Client: An aspartate in a loop of my target, a bacterial plasmid stabilization protein, is ringed by serines from my nanobody.

The target sequence is: MTWTIKISAQAEKYYKRIDKNRWKAVKVKLNELSNLDSPLQHNQVRPLIGDLKGFYRMRIGKIRVIFTILEEEKIIAIVNILPRGNAY

The starting nanobody is: QVQLQESGGGLVQPGGSLRLSCAASGFTYSYGGSYWVRQAPEKGLEWVSTISYSGSITYYADSVKGRFTVSRDNAKNTLYLQMNSLKPEDAAQYYCAKYYLDPKENYRTYRGQGTQVTVSS

In silico complex, binder last:
Amino acid sequence: MTWTIKISAQAEKYYKRIDKNRWKAVKVKLNELSNLDSPLQHNQVRPLIGDLKGFYRMRIGKIRVIFTILEEEKIIAIVNILPRGNAY
Amino acid sequence: QVQLQESGGGLVQPGGSLRLSCAASGFTYSYGGSYWVRQAPEKGLEWVSTISYSGSITYYADSVKGRFTVSRDNAKNTLYLQMNSLKPEDAAQYYCAKYYLDPKENYRTYRGQGTQVTVSS
């Protein structure tokens, strides 16, 4: 079962500014995520807490991808992509 | 029972504004972000906006950024979407959704039945 990836305006800005090797790596990992029965099965995915409870992050090298899951719609909404250590 | 009720849709002219509301009930133990999605005929579901639990962090799809504003009033357990400068391509059924933690500590999302937005000249 395949999930549909949707990307926010904020995430798209960052995604378009990183070098081609990094965004290719992000694309590979997003494709892996979209092909799982559940995105939560990915070993690099962790739930967030606090104000972002209900969101998840996936680490890709020095980059974090923050996303939420629209389960009934089968959508993974990428809300942010940012360097490790930055505020969400 | 968890319930979400969207309201505020209707018919507007291009350039007009609407304010959608999403009232939630039954979320006694859940925290989390909320989001809006929309579905137009012959298009798949389109994610529109997401907001954090406190309301301090918001995200928008590129197609609506600068025109739409998501907000929430946690005292009223209500999510809002202010839609300005509406275009014909914004016409869609709009749904809200909310995250919650079920009694077995599994994260779940719940979506309402939607409210229709029509933009016509």

Consultant: That is target Asp51, hydrogen-bonded by the binder's CDR2 loop. Numbering runs sequentially along each chain, without an antibody scheme. All structures and binding effects here are computed predictions, not laboratory measurements. Each mutant is compared with the reference, meaning the best design so far, and every swap is in the binder.

Client: Is the Gly32Ile mutant a stronger binder than the starting design?

Consultant: Yes, it is predicted to be stronger, and it becomes the reference. This CDR1 glycine only grazes target Lys53, whereas isoleucine rests against Lys53 and Gly54, plausibly filling space beside that loop. Other contacts shift: binder Tyr107 gains a hydrogen bond to target Tyr56, while binder Gly33 loses its backbone bond to Lys53.

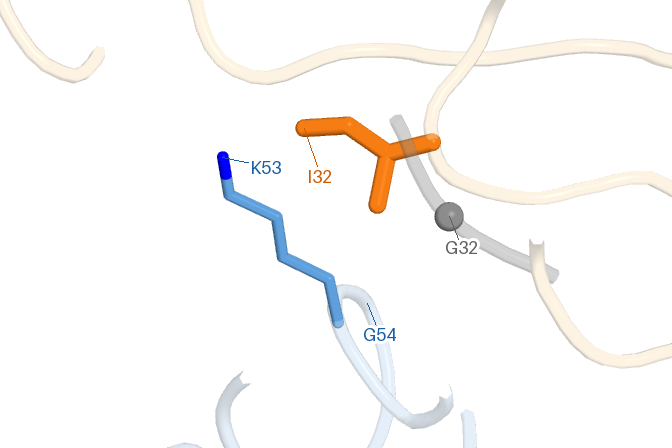
Gly32Ile beside target Lys53 and Gly54, with the old side chain gray, the new one orange and target residues blue. Only one of the repeated predictions is pictured each time, with dashes for its possible hydrogen bonds; the text follows the consensus of the predictions, so the two can differ.

Client: Is Tyr99His a weaker or stronger partner for the target?

Consultant: Apparently neither, as modelled, so the tyrosine stays. From CDR3 it hydrogen-bonds to target Thr68 and the Gly54 backbone, while histidine only brushes Thr68 and Ile69. The tie suggests that those bonds add little overall.

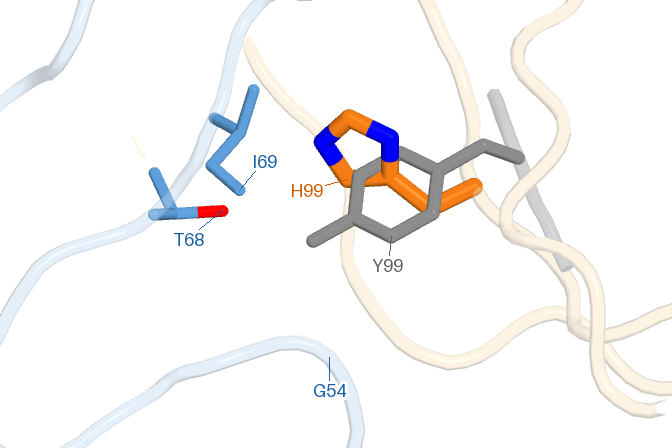
Tyr99His with target Gly54, Thr68 and Ile69.

Client: Does Thr50Phe hurt or help binding?

Consultant: It hurts predicted binding badly. The CDR2 threonine lies against target Phe55, and the mutant has no reliable docked arrangement. A phenyl ring may be too bulky for that space.

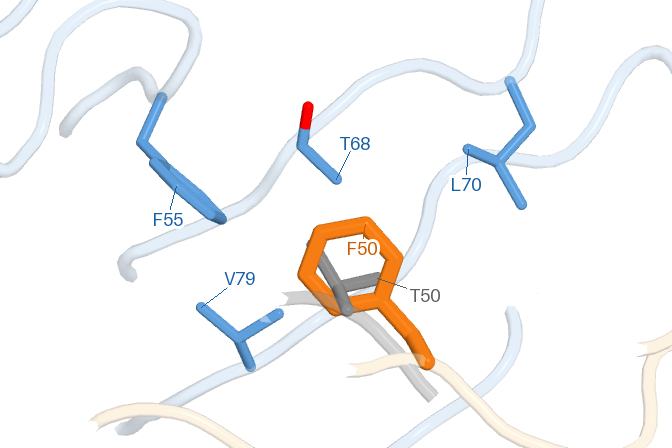
Thr50Phe with target Phe55, Thr68, Leu70 and Val79.

Client: In your view, is Tyr107Phe a gain or a loss?

Consultant: Seemingly a large loss, by the prediction. The swap removes the hydroxyl with which this CDR3 tyrosine can bond to target Tyr56. That group may matter here, but the mutant complex is too uncertain to confirm why.

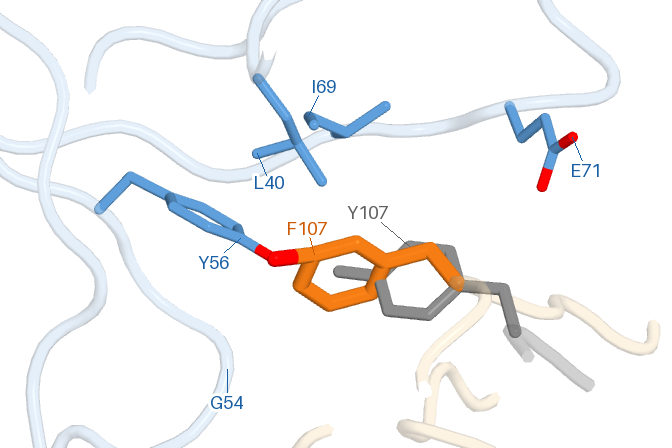
Tyr107Phe with target Leu40, Tyr56 and Glu71.

Client: If Ser52Trp were made, would it lose grip on the target?

Consultant: Yes, its grip is expected to loosen sharply. Binder Ser52 nestles against target Asp51 and hydrogen-bonds to it. Tryptophan yields no trustworthy pose, probably because its large ring cannot fit where a small hydroxyl meets the carboxylate.

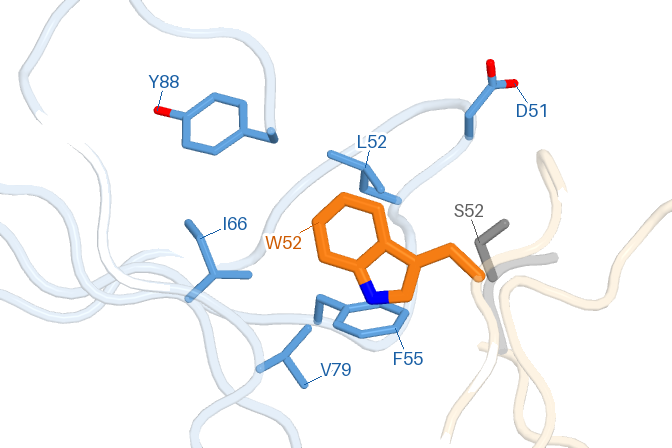
Ser52Trp with target Asp51, Leu52 and Phe55.

Client: Does Gly55Arg bind more strongly than the reference?

Consultant: No, it is predicted to be far weaker, with no dependable placement. This CDR2 glycine hardly meets target Asp51, so lost contacts don't explain the result. The loop may need a backbone shape that glycine adopts most easily.

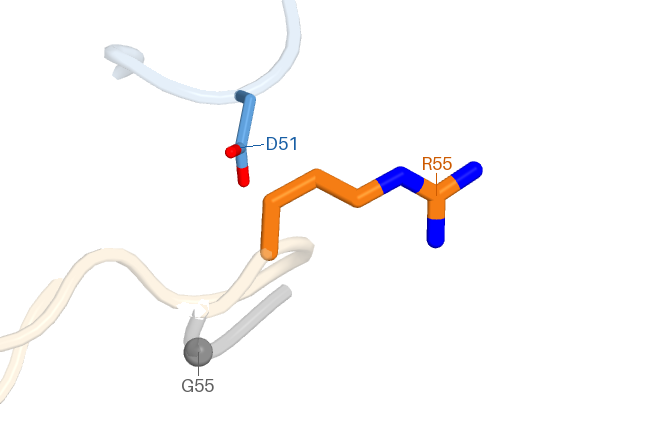
Gly55Arg laid onto the earlier design's pose, beside target Asp51.

Client: Is Gly55Tyr a weaker or stronger partner?

Consultant: Weaker, it appears from the model. The tyrosine finds no lasting contact, and target Asp51 loses its hydrogen bond with binder Ser52 and its backbone pairing with binder Tyr53. Both swaps at this position fit the idea that glycine preserves the loop's shape.

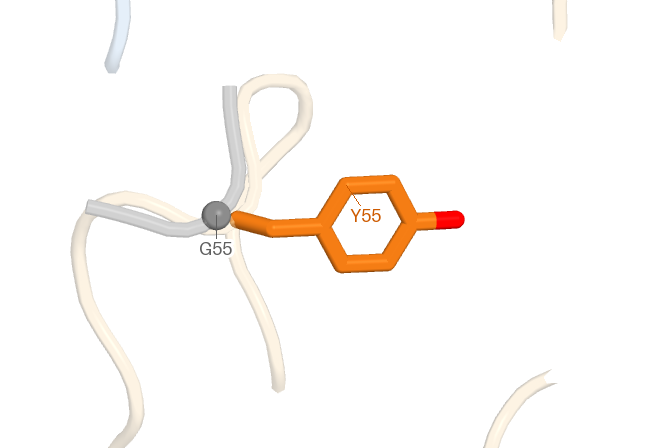
Gly55Tyr, with no target residue close enough to draw.

Client: Say whether Tyr59Trp hurts or helps.

Consultant: It hurts greatly in the prediction. Binder Tyr59, at the end of CDR2, covers the hydrophobic target residues Phe55 and Val79. Tryptophan leaves the docking unresolved, suggesting that ring size and shape matter on this patch.

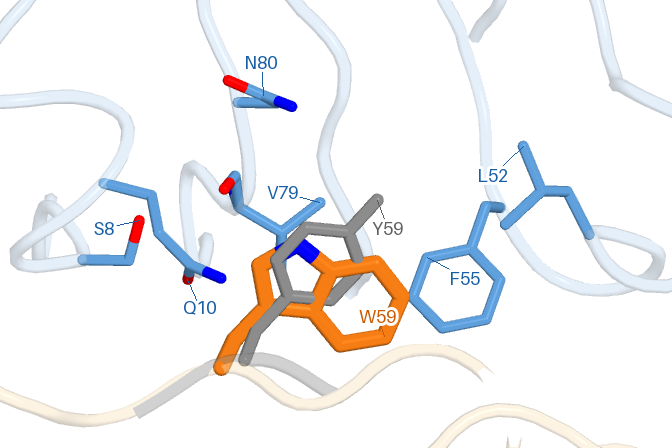
Tyr59Trp with target Gln10, Phe55, Val79 and Asn80.

Client: Would you call Tyr99Arg a gain or a loss?

Consultant: A predicted gain, and it joins Ile32 in the reference. Tyrosine's bonds to target Gly54 and Thr68 go. Arginine instead lies along target Ile69, hydrogen-bonds to its backbone and forms a salt bridge with Glu71. A long, positive side chain seems well suited to this acidic stretch.

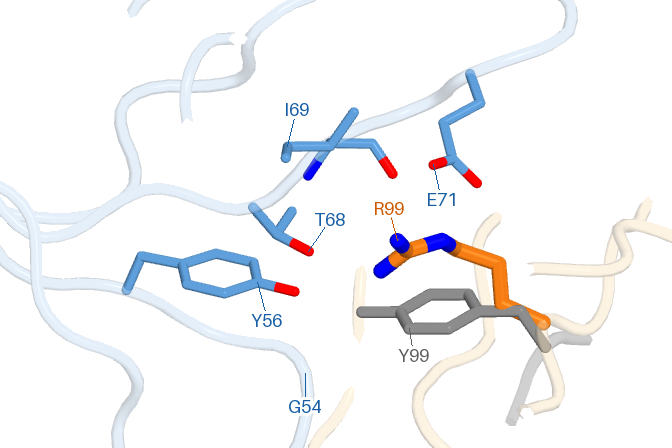
Tyr99Arg with target Gly54, Thr68, Ile69 and Glu71.

Client: Would Ser54Asp + Arg99Lys lose grip?

Consultant: Yes, the computed grip loosens greatly, and no credible complex emerges. Binder Ser54 hydrogen-bonds to target Asp51, which an aspartate could repel, while lysine may not reproduce arginine's contacts with target Ile69 and Glu71. This mutant cannot separate the two effects.

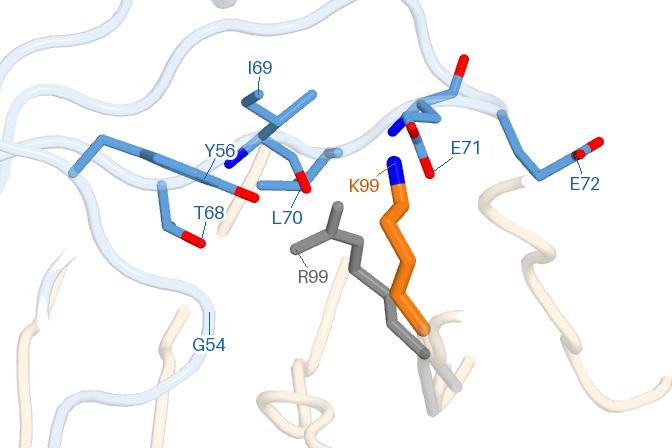
Arg99Lys laid onto the earlier design's pose, with target Tyr56, Ile69 and Glu71.

Client: Is Arg99Glu + Tyr107Phe a stronger binder than the reference?

Consultant: No, it is modelled as much weaker, without a settled pose. Glutamate puts a negative charge where arginine pairs with target Glu71, and phenylalanine cannot keep tyrosine's hydrogen bond to target Tyr56. Tyr107Phe fares badly alone in an earlier background, so the charge reversal's share is unknown.

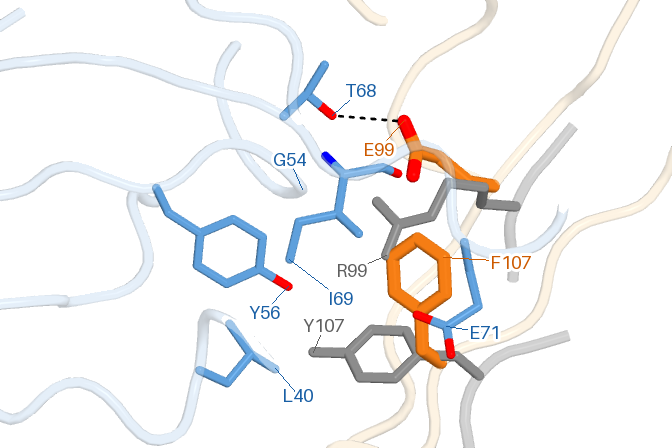
Arg99Glu + Tyr107Phe with target Leu40, Tyr56, Ile69 and Glu71.

Client: Does Tyr35Trp + Thr50Arg make a weaker or stronger partner?

Consultant: Far weaker, the prediction suggests. In the reference, CDR1's Tyr35 touches target Leu70 and hydrogen-bonds to Glu73, while binder Thr50 meets target Phe55 and Thr68. Both swaps add bulk, and one adds charge. Crowding is plausible, but the mutant cannot be placed reliably, and either swap could be responsible.

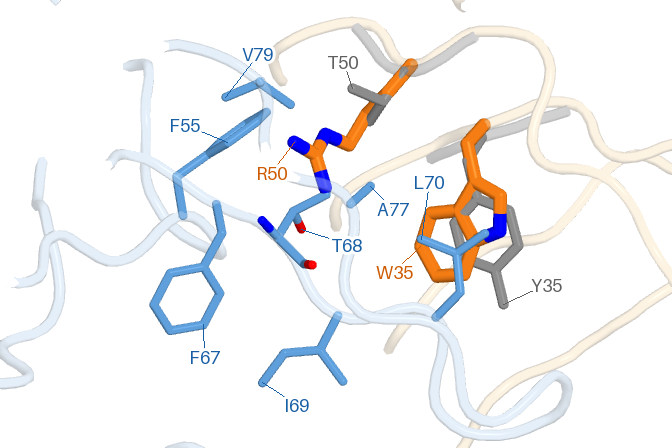
Tyr35Trp + Thr50Arg laid onto the earlier design's pose, with target Phe55, Thr68 and Leu70.

Client: Does Lys104Asn hurt or help?

Consultant: Neither, as computed, so the reference is unchanged. This CDR3 position has no persistent target contact with either side chain.

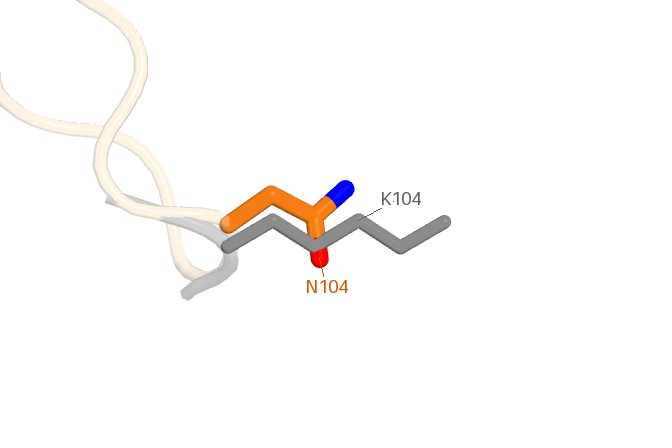
Lys104Asn, with no target residue near enough to show.

Client: Is Ser30Asp + Glu105Phe a gain or a loss, in your view?

Consultant: Seemingly a gain in predicted binding, and both swaps enter the reference. The contacts don't explain it. CDR1's Ser30 hydrogen-bonds to target Lys53, whereas aspartate holds no steady contact in this model, and neither residue at CDR3 position 105 engages the target. Attraction between aspartate and that lysine is conceivable, but neither swap can take the credit alone.

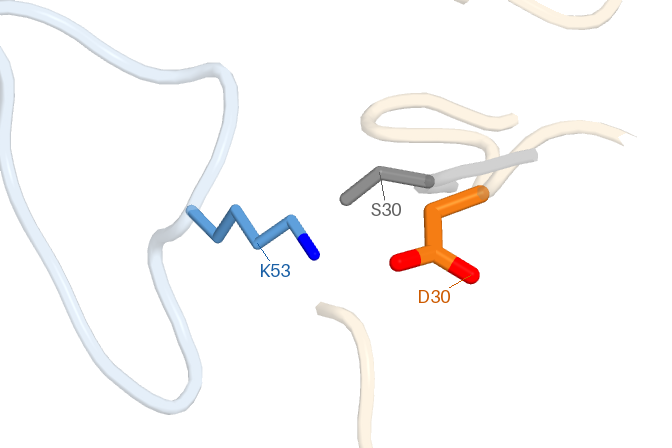
Ser30Asp with target Lys53.

Client: If Lys104Asn were made on this reference, would it lose grip?

Consultant: No, its grip is predicted to tighten, and the swap is kept. Position 104 still makes no stable contact, but binder Thr109 gains a hydrogen bond to the backbone of target Glu71. Given the earlier tie, any benefit seems indirect and dependent on the background, perhaps on neighbouring binder Phe105.

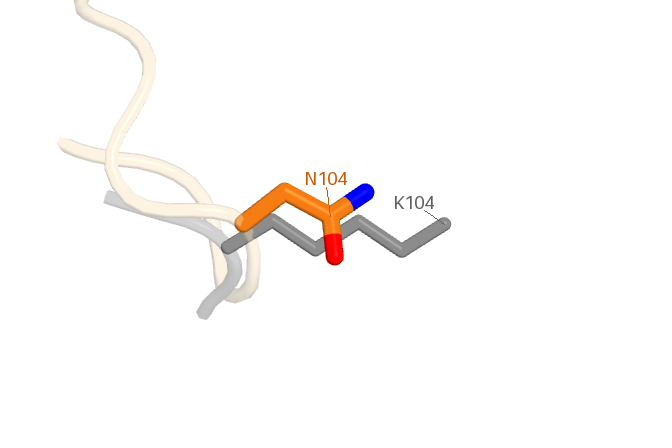
Lys104Asn, with no target residue within drawing range.

Client: Is Tyr35Val a stronger binder than the reference?

Consultant: No, weaker in the model. Binder Tyr35 now lies against target Thr68 and Leu70, hydrogen-bonding to Thr68 and the Ile69 backbone. Valine, short and nonpolar, keeps only the Leu70 contact. Binder Thr109 also loses bonds to target Glu72 and Glu73, though it gains one to Glu71. Tyrosine's reach and hydroxyl probably both count.

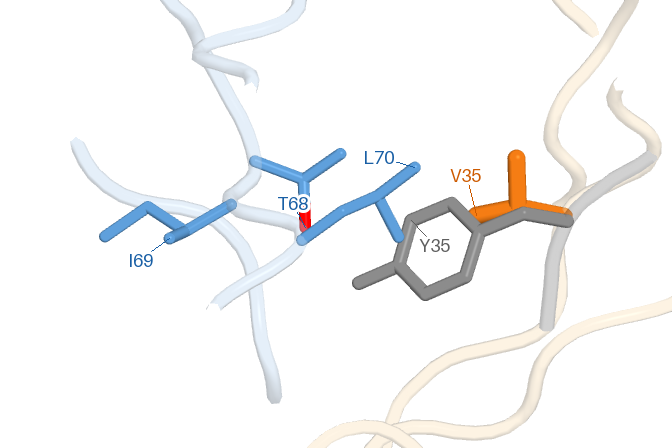
Tyr35Val with target Thr68, Ile69 and Leu70.

Client: Is Arg99Leu a weaker or stronger partner?

Consultant: Much weaker, going by the prediction. In this reference, arginine rests against target Tyr56, Ile69 and Glu71, hydrogen-bonding to Tyr56 and the Ile69 backbone and pairing with Glu71's charge. Leucine's side chain can make none of those polar links and merely skims target Gly54, Thr68 and Ile69.

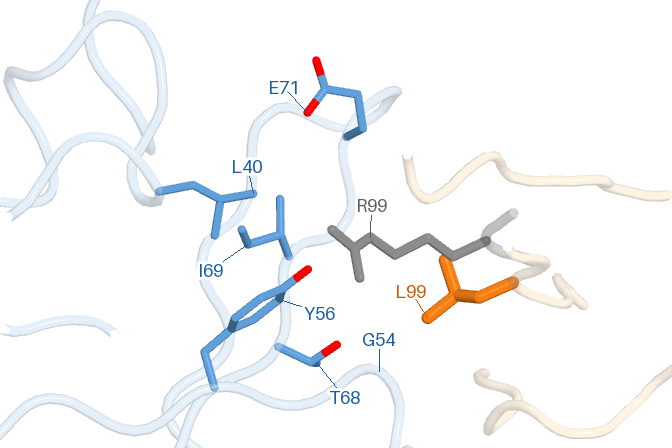
Arg99Leu with target Gly54, Tyr56, Thr68, Ile69 and Glu71.

Client: Say whether Arg99Lys alone hurts or helps.

Consultant: It hurts computed binding severely. Lysine keeps the bond to the target's Ile69 backbone and adds one to Thr68, but loses Tyr56 and the Glu71 salt bridge. Binder Tyr35 also trades its bonds with target Thr68 and Ile69 for one with Glu73. Positive charge alone looks insufficient; arginine's longer reach and flat, branched tip probably let it engage several partners at once.

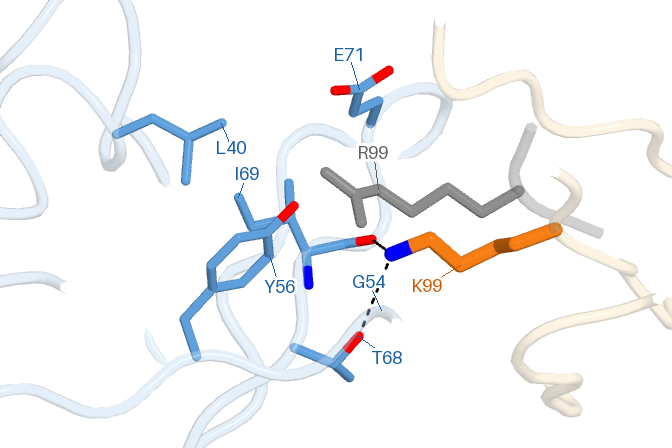
Arg99Lys with target Tyr56, Thr68, Ile69 and Glu71.

Client: Would you judge Ser56His a gain or a loss?

Consultant: Seemingly a wash in the prediction, so serine stays. Its hydrogen bond to target Asp51 gives way to a glancing touch from histidine, suggesting that this particular CDR2 bond is dispensable.

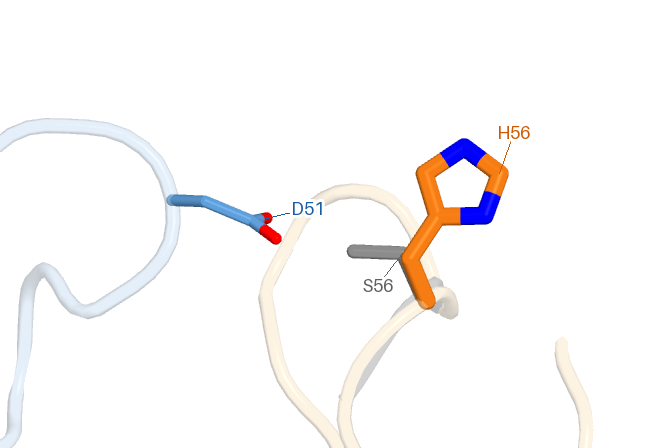
Ser56His with target Asp51.

Client: Which design ranks best overall?

Consultant: The one carrying Ser30Asp + Gly32Ile + Tyr99Arg + Lys104Asn + Glu105Phe. It is predicted to bind far better than the start, with a confidently modelled interface. In that model, binder Asp30 does form a salt bridge with target Lys53.

Its sequence is: QVQLQESGGGLVQPGGSLRLSCAASGFTYDYIGSYWVRQAPEKGLEWVSTISYSGSITYYADSVKGRFTVSRDNAKNTLYLQMNSLKPEDAAQYYCAKRYLDPNFNYRTYRGQGTQVTVSS

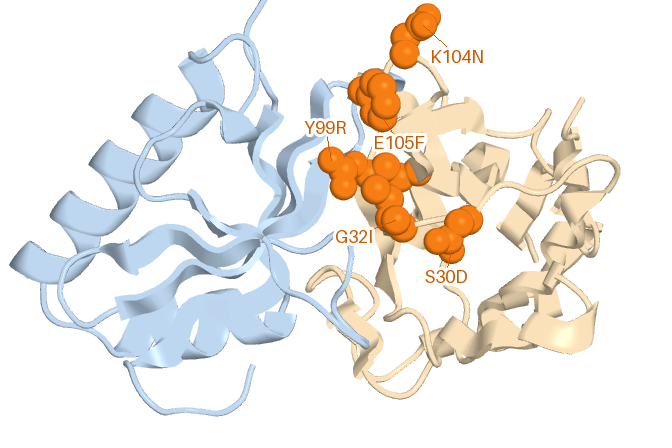
The whole final complex, with the target pale blue, the binder pale orange and side chains that differ from the start as orange spheres.

Client: What does this target want from a binder?

Consultant: Around target Asp51, the predictions favor a compact CDR2, with a small hydrogen-bond donor at binder position 52 and glycine at 55. Binder Ser54 also bonds there, though its contribution is not isolated, while position 56 tolerates histidine. Beside target Lys53, they favor isoleucine over glycine at 32. Over target Phe55 and Val79, they favor binder Thr50 and Tyr59, with framework Trp47 covering target Ile75 and Ala77.

Along the target's stretch from Thr68 to Glu73, they favor long side chains with polar tips, namely binder Arg99 and Tyr35. Binder Arg108, Thr109 and Arg111 also meet the glutamates there, although no swap probes them. Tyrosine is preferred at 107, even though its bond to target Tyr56 is absent from the final model.

The predictions argue against extra bulk at binder positions 50, 52, 55 and 59, valine at 35, phenylalanine at 107, and replacing Arg99, even with lysine.